# A minibinder interface with a C39 peptidase domain protein

The target is a cysteine peptidase family C39 domain-containing protein from Bacteroidales.

Target sequence: MKFVRQRDSMQCGASCLKMICDEYKGTYSYEELSELCSVTSEGVSMLGIYQIAKQIGFIPECRRISSKQLAASLLPCILHWNQKHFVVLYKYDKKGAFYIADPSKGLVKYQKEEFEKHWLSTEVDGESNGLAMFLKPTDLFYNKKTETKTVERRSFRFLLSYILQYKKYFSIIFLGL

Starting binder sequence: DEKREEKFKTFLAVALIIMFKLQKDGKLDGDIKIRIYKNPEENIYIFVARFRLKDGDSLYLFFIYKDN

All structures and effects on binding described here are computed, not measured.

## The first two strands and their connecting loop

The first mutant combines the binder swaps P40→E, E42→R and V48→S, and its predicted interface is far worse than that of the starting design. Originally, P40 in the loop rests on target K145, E42 grazes target K54, and V48 on the second strand lies against target E35. The mutant cannot be placed reliably on the target, so its contacts offer no explanation. The starting design remains the best so far.

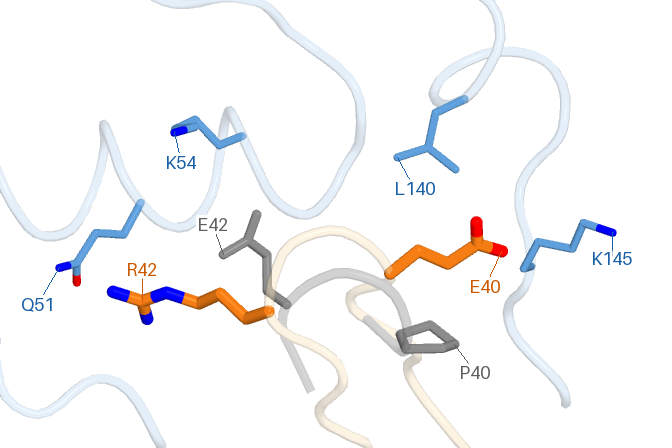
P40→E and E42→R near target Q51, K54, L140 and K145, with old side chains in gray, new ones in orange and target residues in blue. Each close-up shows one of several predicted models, with close polar atoms joined by dashes; the text counts only contacts that most of the models share.

With I34→N, R35→Y, K38→D and I46→L, predicted affinity comes out far behind that of the starting design. On the binder's first strand, I34 pairs its backbone with target K149, R35 forms salt bridges with target E31 and E35, and K38 forms one with target E147. No dependable complex emerges for the mutant. Removing positive charge opposite these glutamates may contribute, but no swap is isolated.

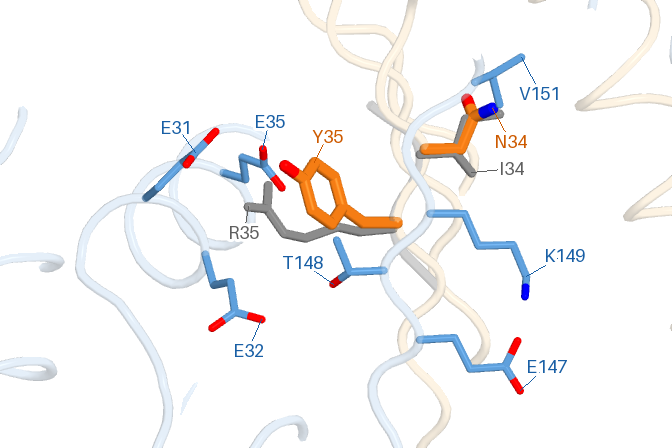
R35→Y and I34→N, overlaid on the earlier pose, near target E31, E35, K149 and V151.

Placing F20→Y, K38→I and F62→L in the starting design shifts predicted binding unfavorably. Binder Y20 still meets target F156 and L177, and L62 still meets target V39. I38 gives up the salt bridge to target E147 but gains a backbone hydrogen bond to target K145. With contacts largely kept or exchanged, the cause of the decline is unclear, and the swaps are dropped.

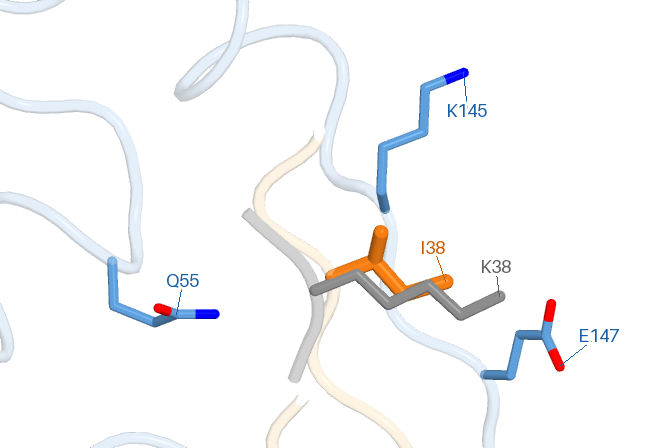
K38→I beside target Q55, K145 and E147.

For A13→K, R35→E and Y37→E, the modelled interface is much poorer than that of the starting design. There, the small A13 of the binder's helix sits against target Y169, while Y37 lies across target E32, L36 and T146 and hydrogen bonds to target E35. The mutant's position is uncertain. Its new glutamates would face an acidic target helix, so repulsion is plausible, as is crowding by the lysine.

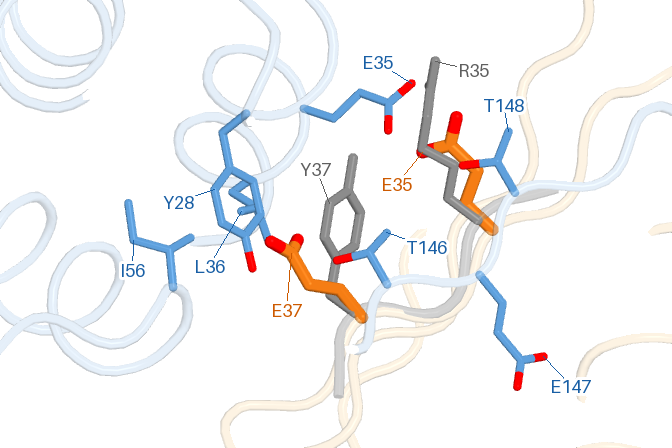
Y37→E and R35→E, superimposed on the earlier pose, near target Y28, E35, L36 and T146.

## The face of the second strand

The single swap I46→L comes out behind the starting design in predicted affinity. Binder I46 rests against target Q55, whereas leucine only brushes target L36 and V39. The neighboring strand also loses contacts, including the hydrogen bond from binder Y37 to target Q55. Since the two side chains are equal in size and similarly hydrophobic, the branching of isoleucine probably fits this site better, and it is retained.

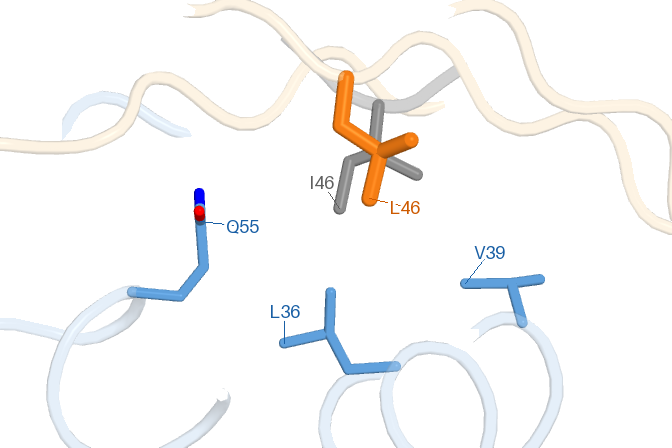
I46→L with target L36, V39 and Q55.

Together, D31→N, K38→H and V48→R shift computed binding sharply for the worse. In the starting design, binder D31 lies along target T150, V151 and E152 and hydrogen bonds to the backbone of target R153. Asparagine would remove a like-charge pairing with target E152, while arginine would demand much more room than V48. Without a credible bound structure, these effects cannot be weighed.

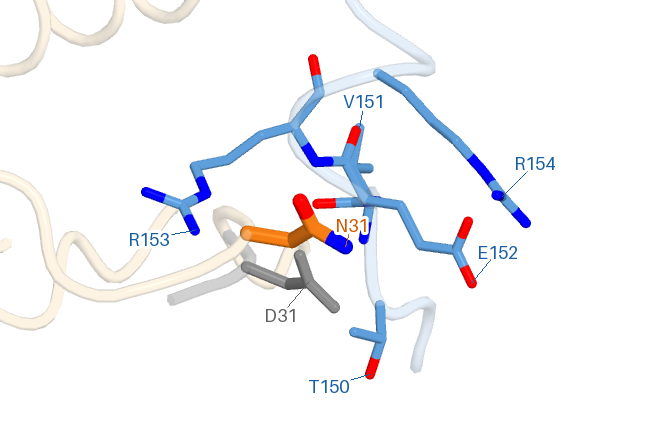
D31→N, laid onto the earlier pose, beside target T150, V151, E152 and R153.

For V48→I alone, the predicted interface is about equal to that of the starting design. The larger side chain keeps its contact with target E35 and also reaches target L36 and V39. Elsewhere, binder E42 gains a salt bridge to target K54, while binder M19 loses contact with target F156. The added packing brings no clear net benefit, and the swap is not adopted here.

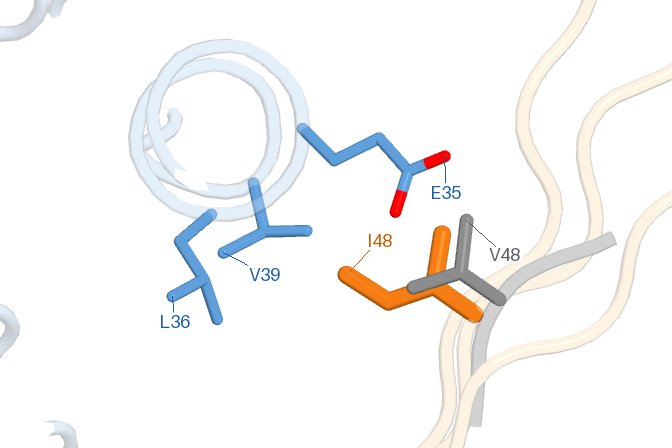
V48→I facing target E35, L36 and V39.

The expected affinity of the mutant with L12→Q, R35→E, E41→L and R50→E falls far behind that of the starting design. Before the swaps, binder L12 touches target Y162, and both R35 and R50 form salt bridges with target E31. No reliable binding mode is found afterward. Reversing both charges probably makes the binder's sheet repel the acidic target helix, although the other swaps may share the blame.

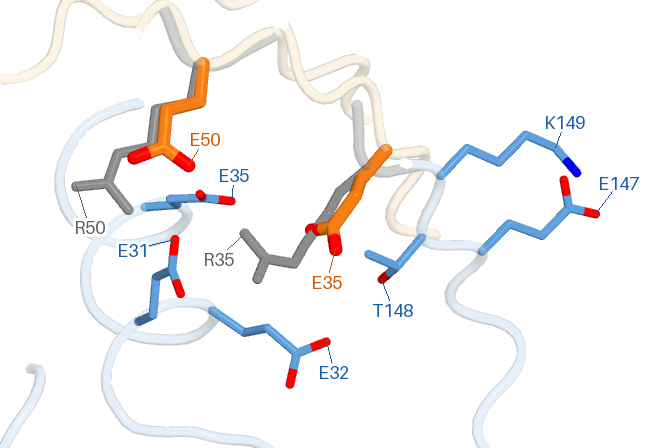
R35→E and R50→E, overlaid on the earlier pose, opposite target E31, E32 and E35.

## The helix and the first strand

Introducing M19→R into the starting design causes a large unfavorable shift in predicted binding. M19, on the binder's helix, lies against target F156, and the arginine mutant has no well-defined placement. Both side chains are long and flexible, which suggests that the difficulty is a charge in a hydrophobic setting. Methionine stays.

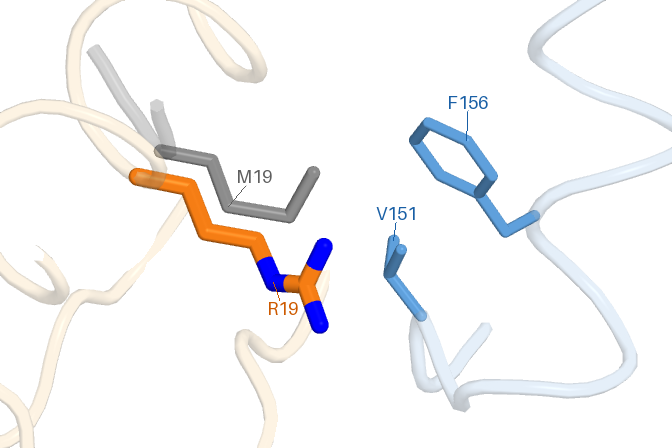
M19→R near target V151 and F156.

With K9→I, Q23→V, R35→I and I44→K, the computed interface is far worse than that of the starting design. Binder K9 originally leans on target Y166 and I44 on target Q55, while Q23 scarcely reaches target R153. Isoleucine cannot reproduce the salt bridges of binder R35. That is one possible cause, but the complex is too uncertain to show which change matters.

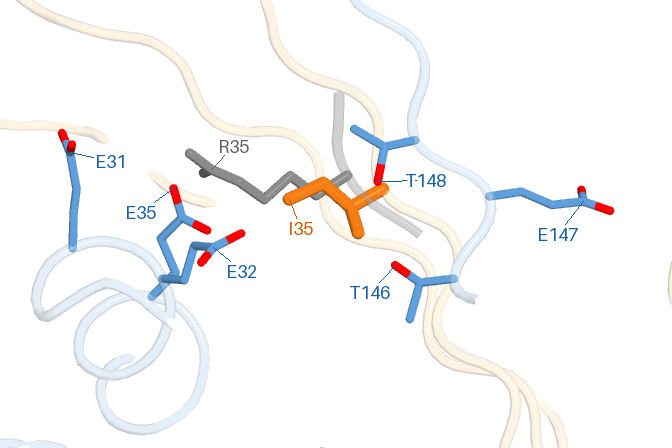
R35→I among target E31, E32, E35 and T148.

The predicted affinity of the K38→P mutant comes out ahead of that of the starting design. Proline keeps the contact with target K145 and gives up the salt bridge to target E147, which is evidently dispensable. The helix contacts also rearrange: binder L16 and M19 leave target F156, the former for target F158 and Y162 and the latter for target V151. Proline restricts the backbone and may hold this end of the strand in a suitable shape. This mutant becomes the best design so far.

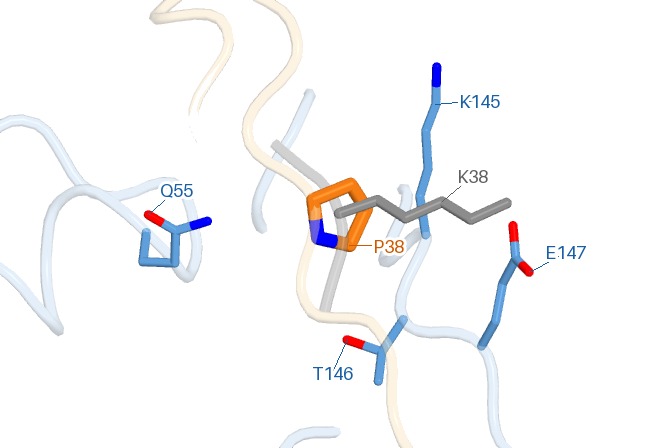
K38→P beside target K145, T146 and E147.

Adding L16→Y, K33→R and Y37→L to the best design so far greatly weakens predicted binding. Binder L16 had been nestled among target F158, L159 and Y162, and K33 lay against target T148. The mutant yields no trustworthy complex. Tyrosine may be too bulky at position 16, and leucine at 37 offers neither the broad ring nor the hydroxyl that hydrogen bonds to target E35. None of the swaps is kept.

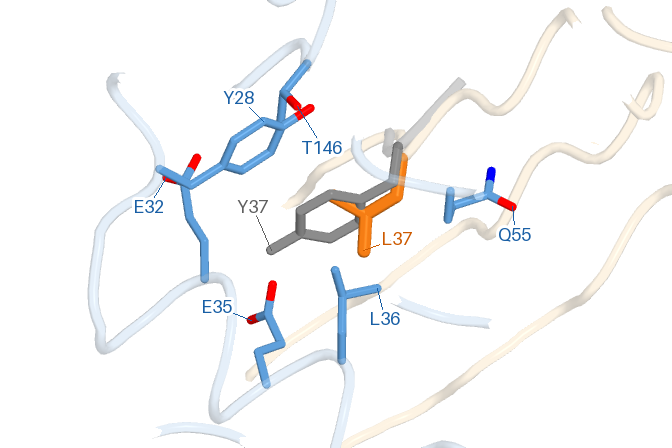
Y37→L, superimposed on the earlier pose, near target E32, E35, L36 and Q55.

## The sheet and helix together

For F20→E, P40→D and V48→L, the modelled interface is worse than that of the best design so far. Binder D40 trades packing on target L140 for a salt bridge with target K145, and E20 lacks even the faint contact that F20 made with target L159. L48 still touches target E35 but no longer target V39, and binder I46 loses target L36. Reduced hydrophobic packing may outweigh the new charge pair, and the mutant is set aside.

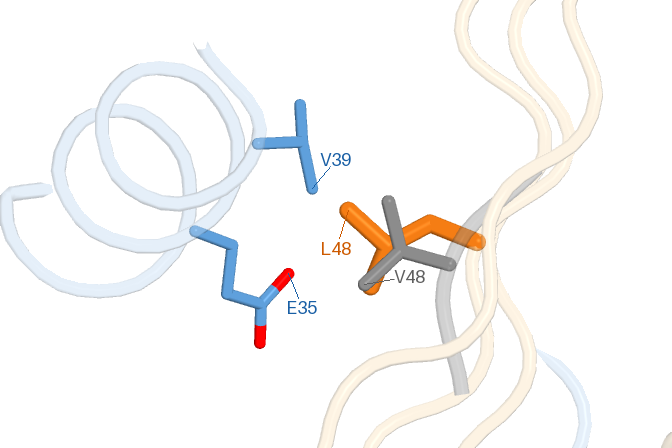
V48→L opposite target E35 and V39.

With L12→V, V48→I and R50→N, computed affinity comes out ahead of that of the best design so far. Binder V12 retains the contact with target Y162, and I48 adds target L36 to its existing partners, target E35 and V39. N50, like the arginine it replaces, only skims the acidic helix. Elsewhere, binder A13 gains target F170 and Y37 gains target Y28. Because V48→I alone was about neutral, the gain may depend on the other swaps or on the P38 background. All three swaps are carried forward.

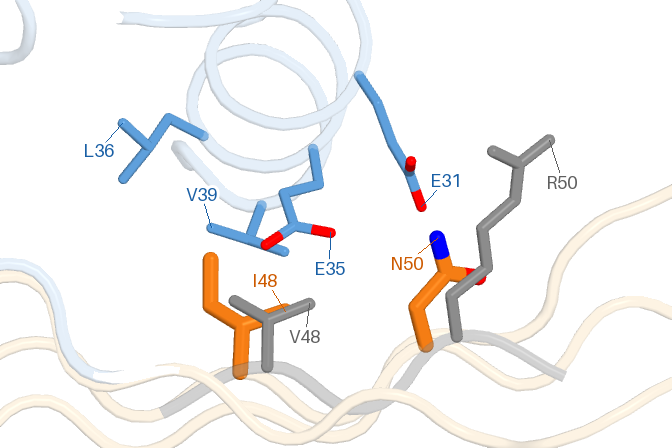
V48→I and R50→N along target E31, E35, L36 and V39.

Placing A13→N, P40→N, Y45→R and I46→Y in the best design so far shifts expected binding strongly for the worse. Binder N13 loses the contact that alanine made with target F170, and position 40 moves from target L140 to target Q55. R45 has no stable partner. Y46 adds target V39, but binder Y37 loses packing against target Y28 and E35, and N39 loses its hydrogen bond to target K54. The larger ring may disturb its neighbors, though its effect is not isolated. The swaps are discarded.

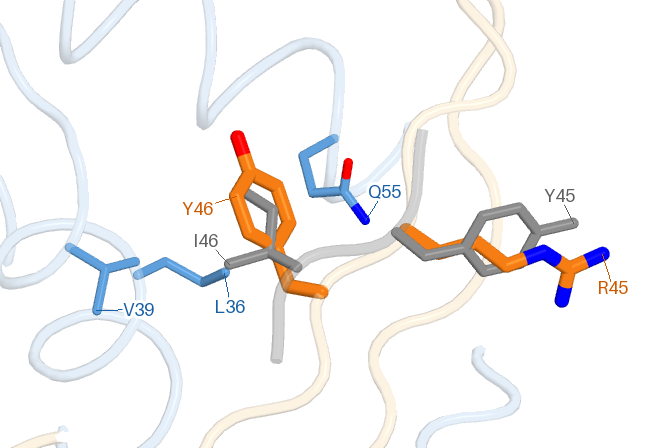
I46→Y and Y45→R near target L36, V39 and Q55.

The predicted interface for I36→E, P38→K, N50→R and Y60→R is much worse than that of the best design so far. Binder K38 and R50 restore salt bridges to target E147 and E31, respectively. However, E36 brings a negative charge next to target E147 while keeping its backbone pairing, and R60 loses the packing that tyrosine made across target E35, S38 and V39. These costs, together with removal of the proline, appear to outweigh the recovered bridges, and nothing is retained.

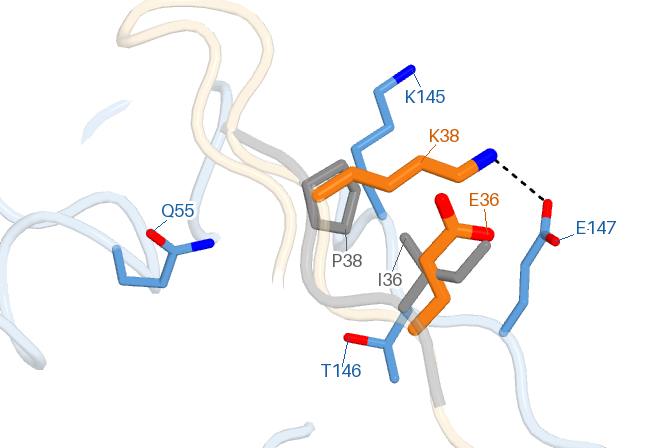
P38→K and I36→E beside target K145, T146 and E147.

The mutant with V14→R, Q23→E, I32→L and F63→Q comes out ahead of the best design so far in predicted affinity. Binder R14 reaches target I173, where valine had no lasting contact, and E23 adds a salt bridge to the packing already present at target R153. L32 preserves the backbone pairing with target V151, and position 63 remains off the interface. Binder N50 gains a hydrogen bond to target E35, while V12 and L16 lose some packing. The new charge pair is a plausible contributor, but the swaps are tested only as a group, and all four are kept.

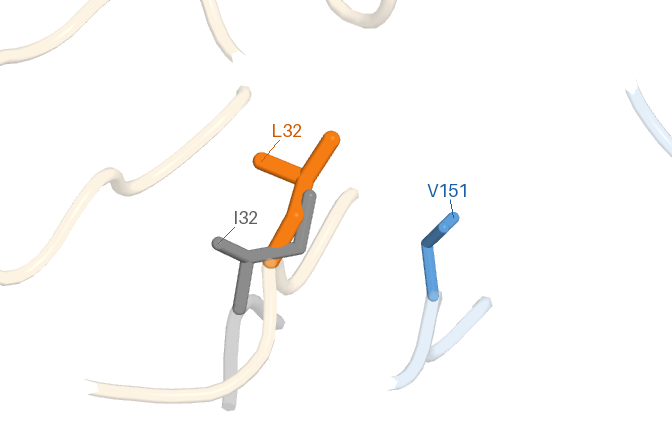
I32→L against target V151.

## The complete interface

The last mutant is the best design overall and is predicted to bind far better than the starting design. It carries L12→V, V14→R, Q23→E, I32→L, K38→P, V48→I, R50→N and F63→Q.

Final binder sequence: DEKREEKFKTFVARALIIMFKLEKDGKLDGDLKIRIYPNPEENIYIFIANFRLKDGDSLYLFQIYKDN

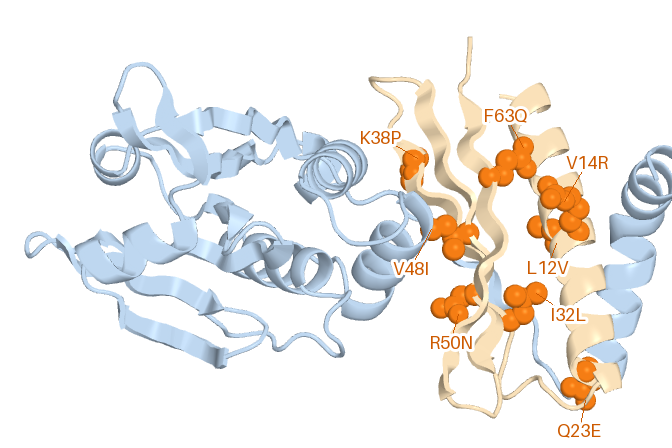
The whole final complex, with the target in pale blue, the binder in pale orange and side chains that differ from the start as orange spheres.

The predictions favor a binder whose first strand pairs with the target's, through backbone hydrogen bonds from positions 32, 34 and 36 to target V151, K149 and E147. That strand should present a positive side chain at 35 to target E31 and E35, and a tyrosine at 37 for both packing and hydrogen bonding. Every mutant altering either position fares far worse, although always with other swaps present. At 38, proline is preferred over a salt-bridging lysine.

Across the rest of the sheet, the favored side chains are hydrophobic ones covering target L36 and V39: isoleucine at 46, isoleucine or valine at 48, and the aromatic Y60 and F62. On the helix, the small A13 and the hydrophobic L16 and I17 meet the patch formed by target Y162, Y169, F170 and I173. Binder M19 covers target V151, and the acidic E23 complements target R153.

The clearest changes to avoid, each tested alone, are arginine at binder position 19 and leucine at 46. With less certainty, the predictions also argue against acidic residues at binder positions 35 to 38, which face target glutamates, against larger polar residues at 13, and against giving up hydrophobic packing to gain a salt bridge.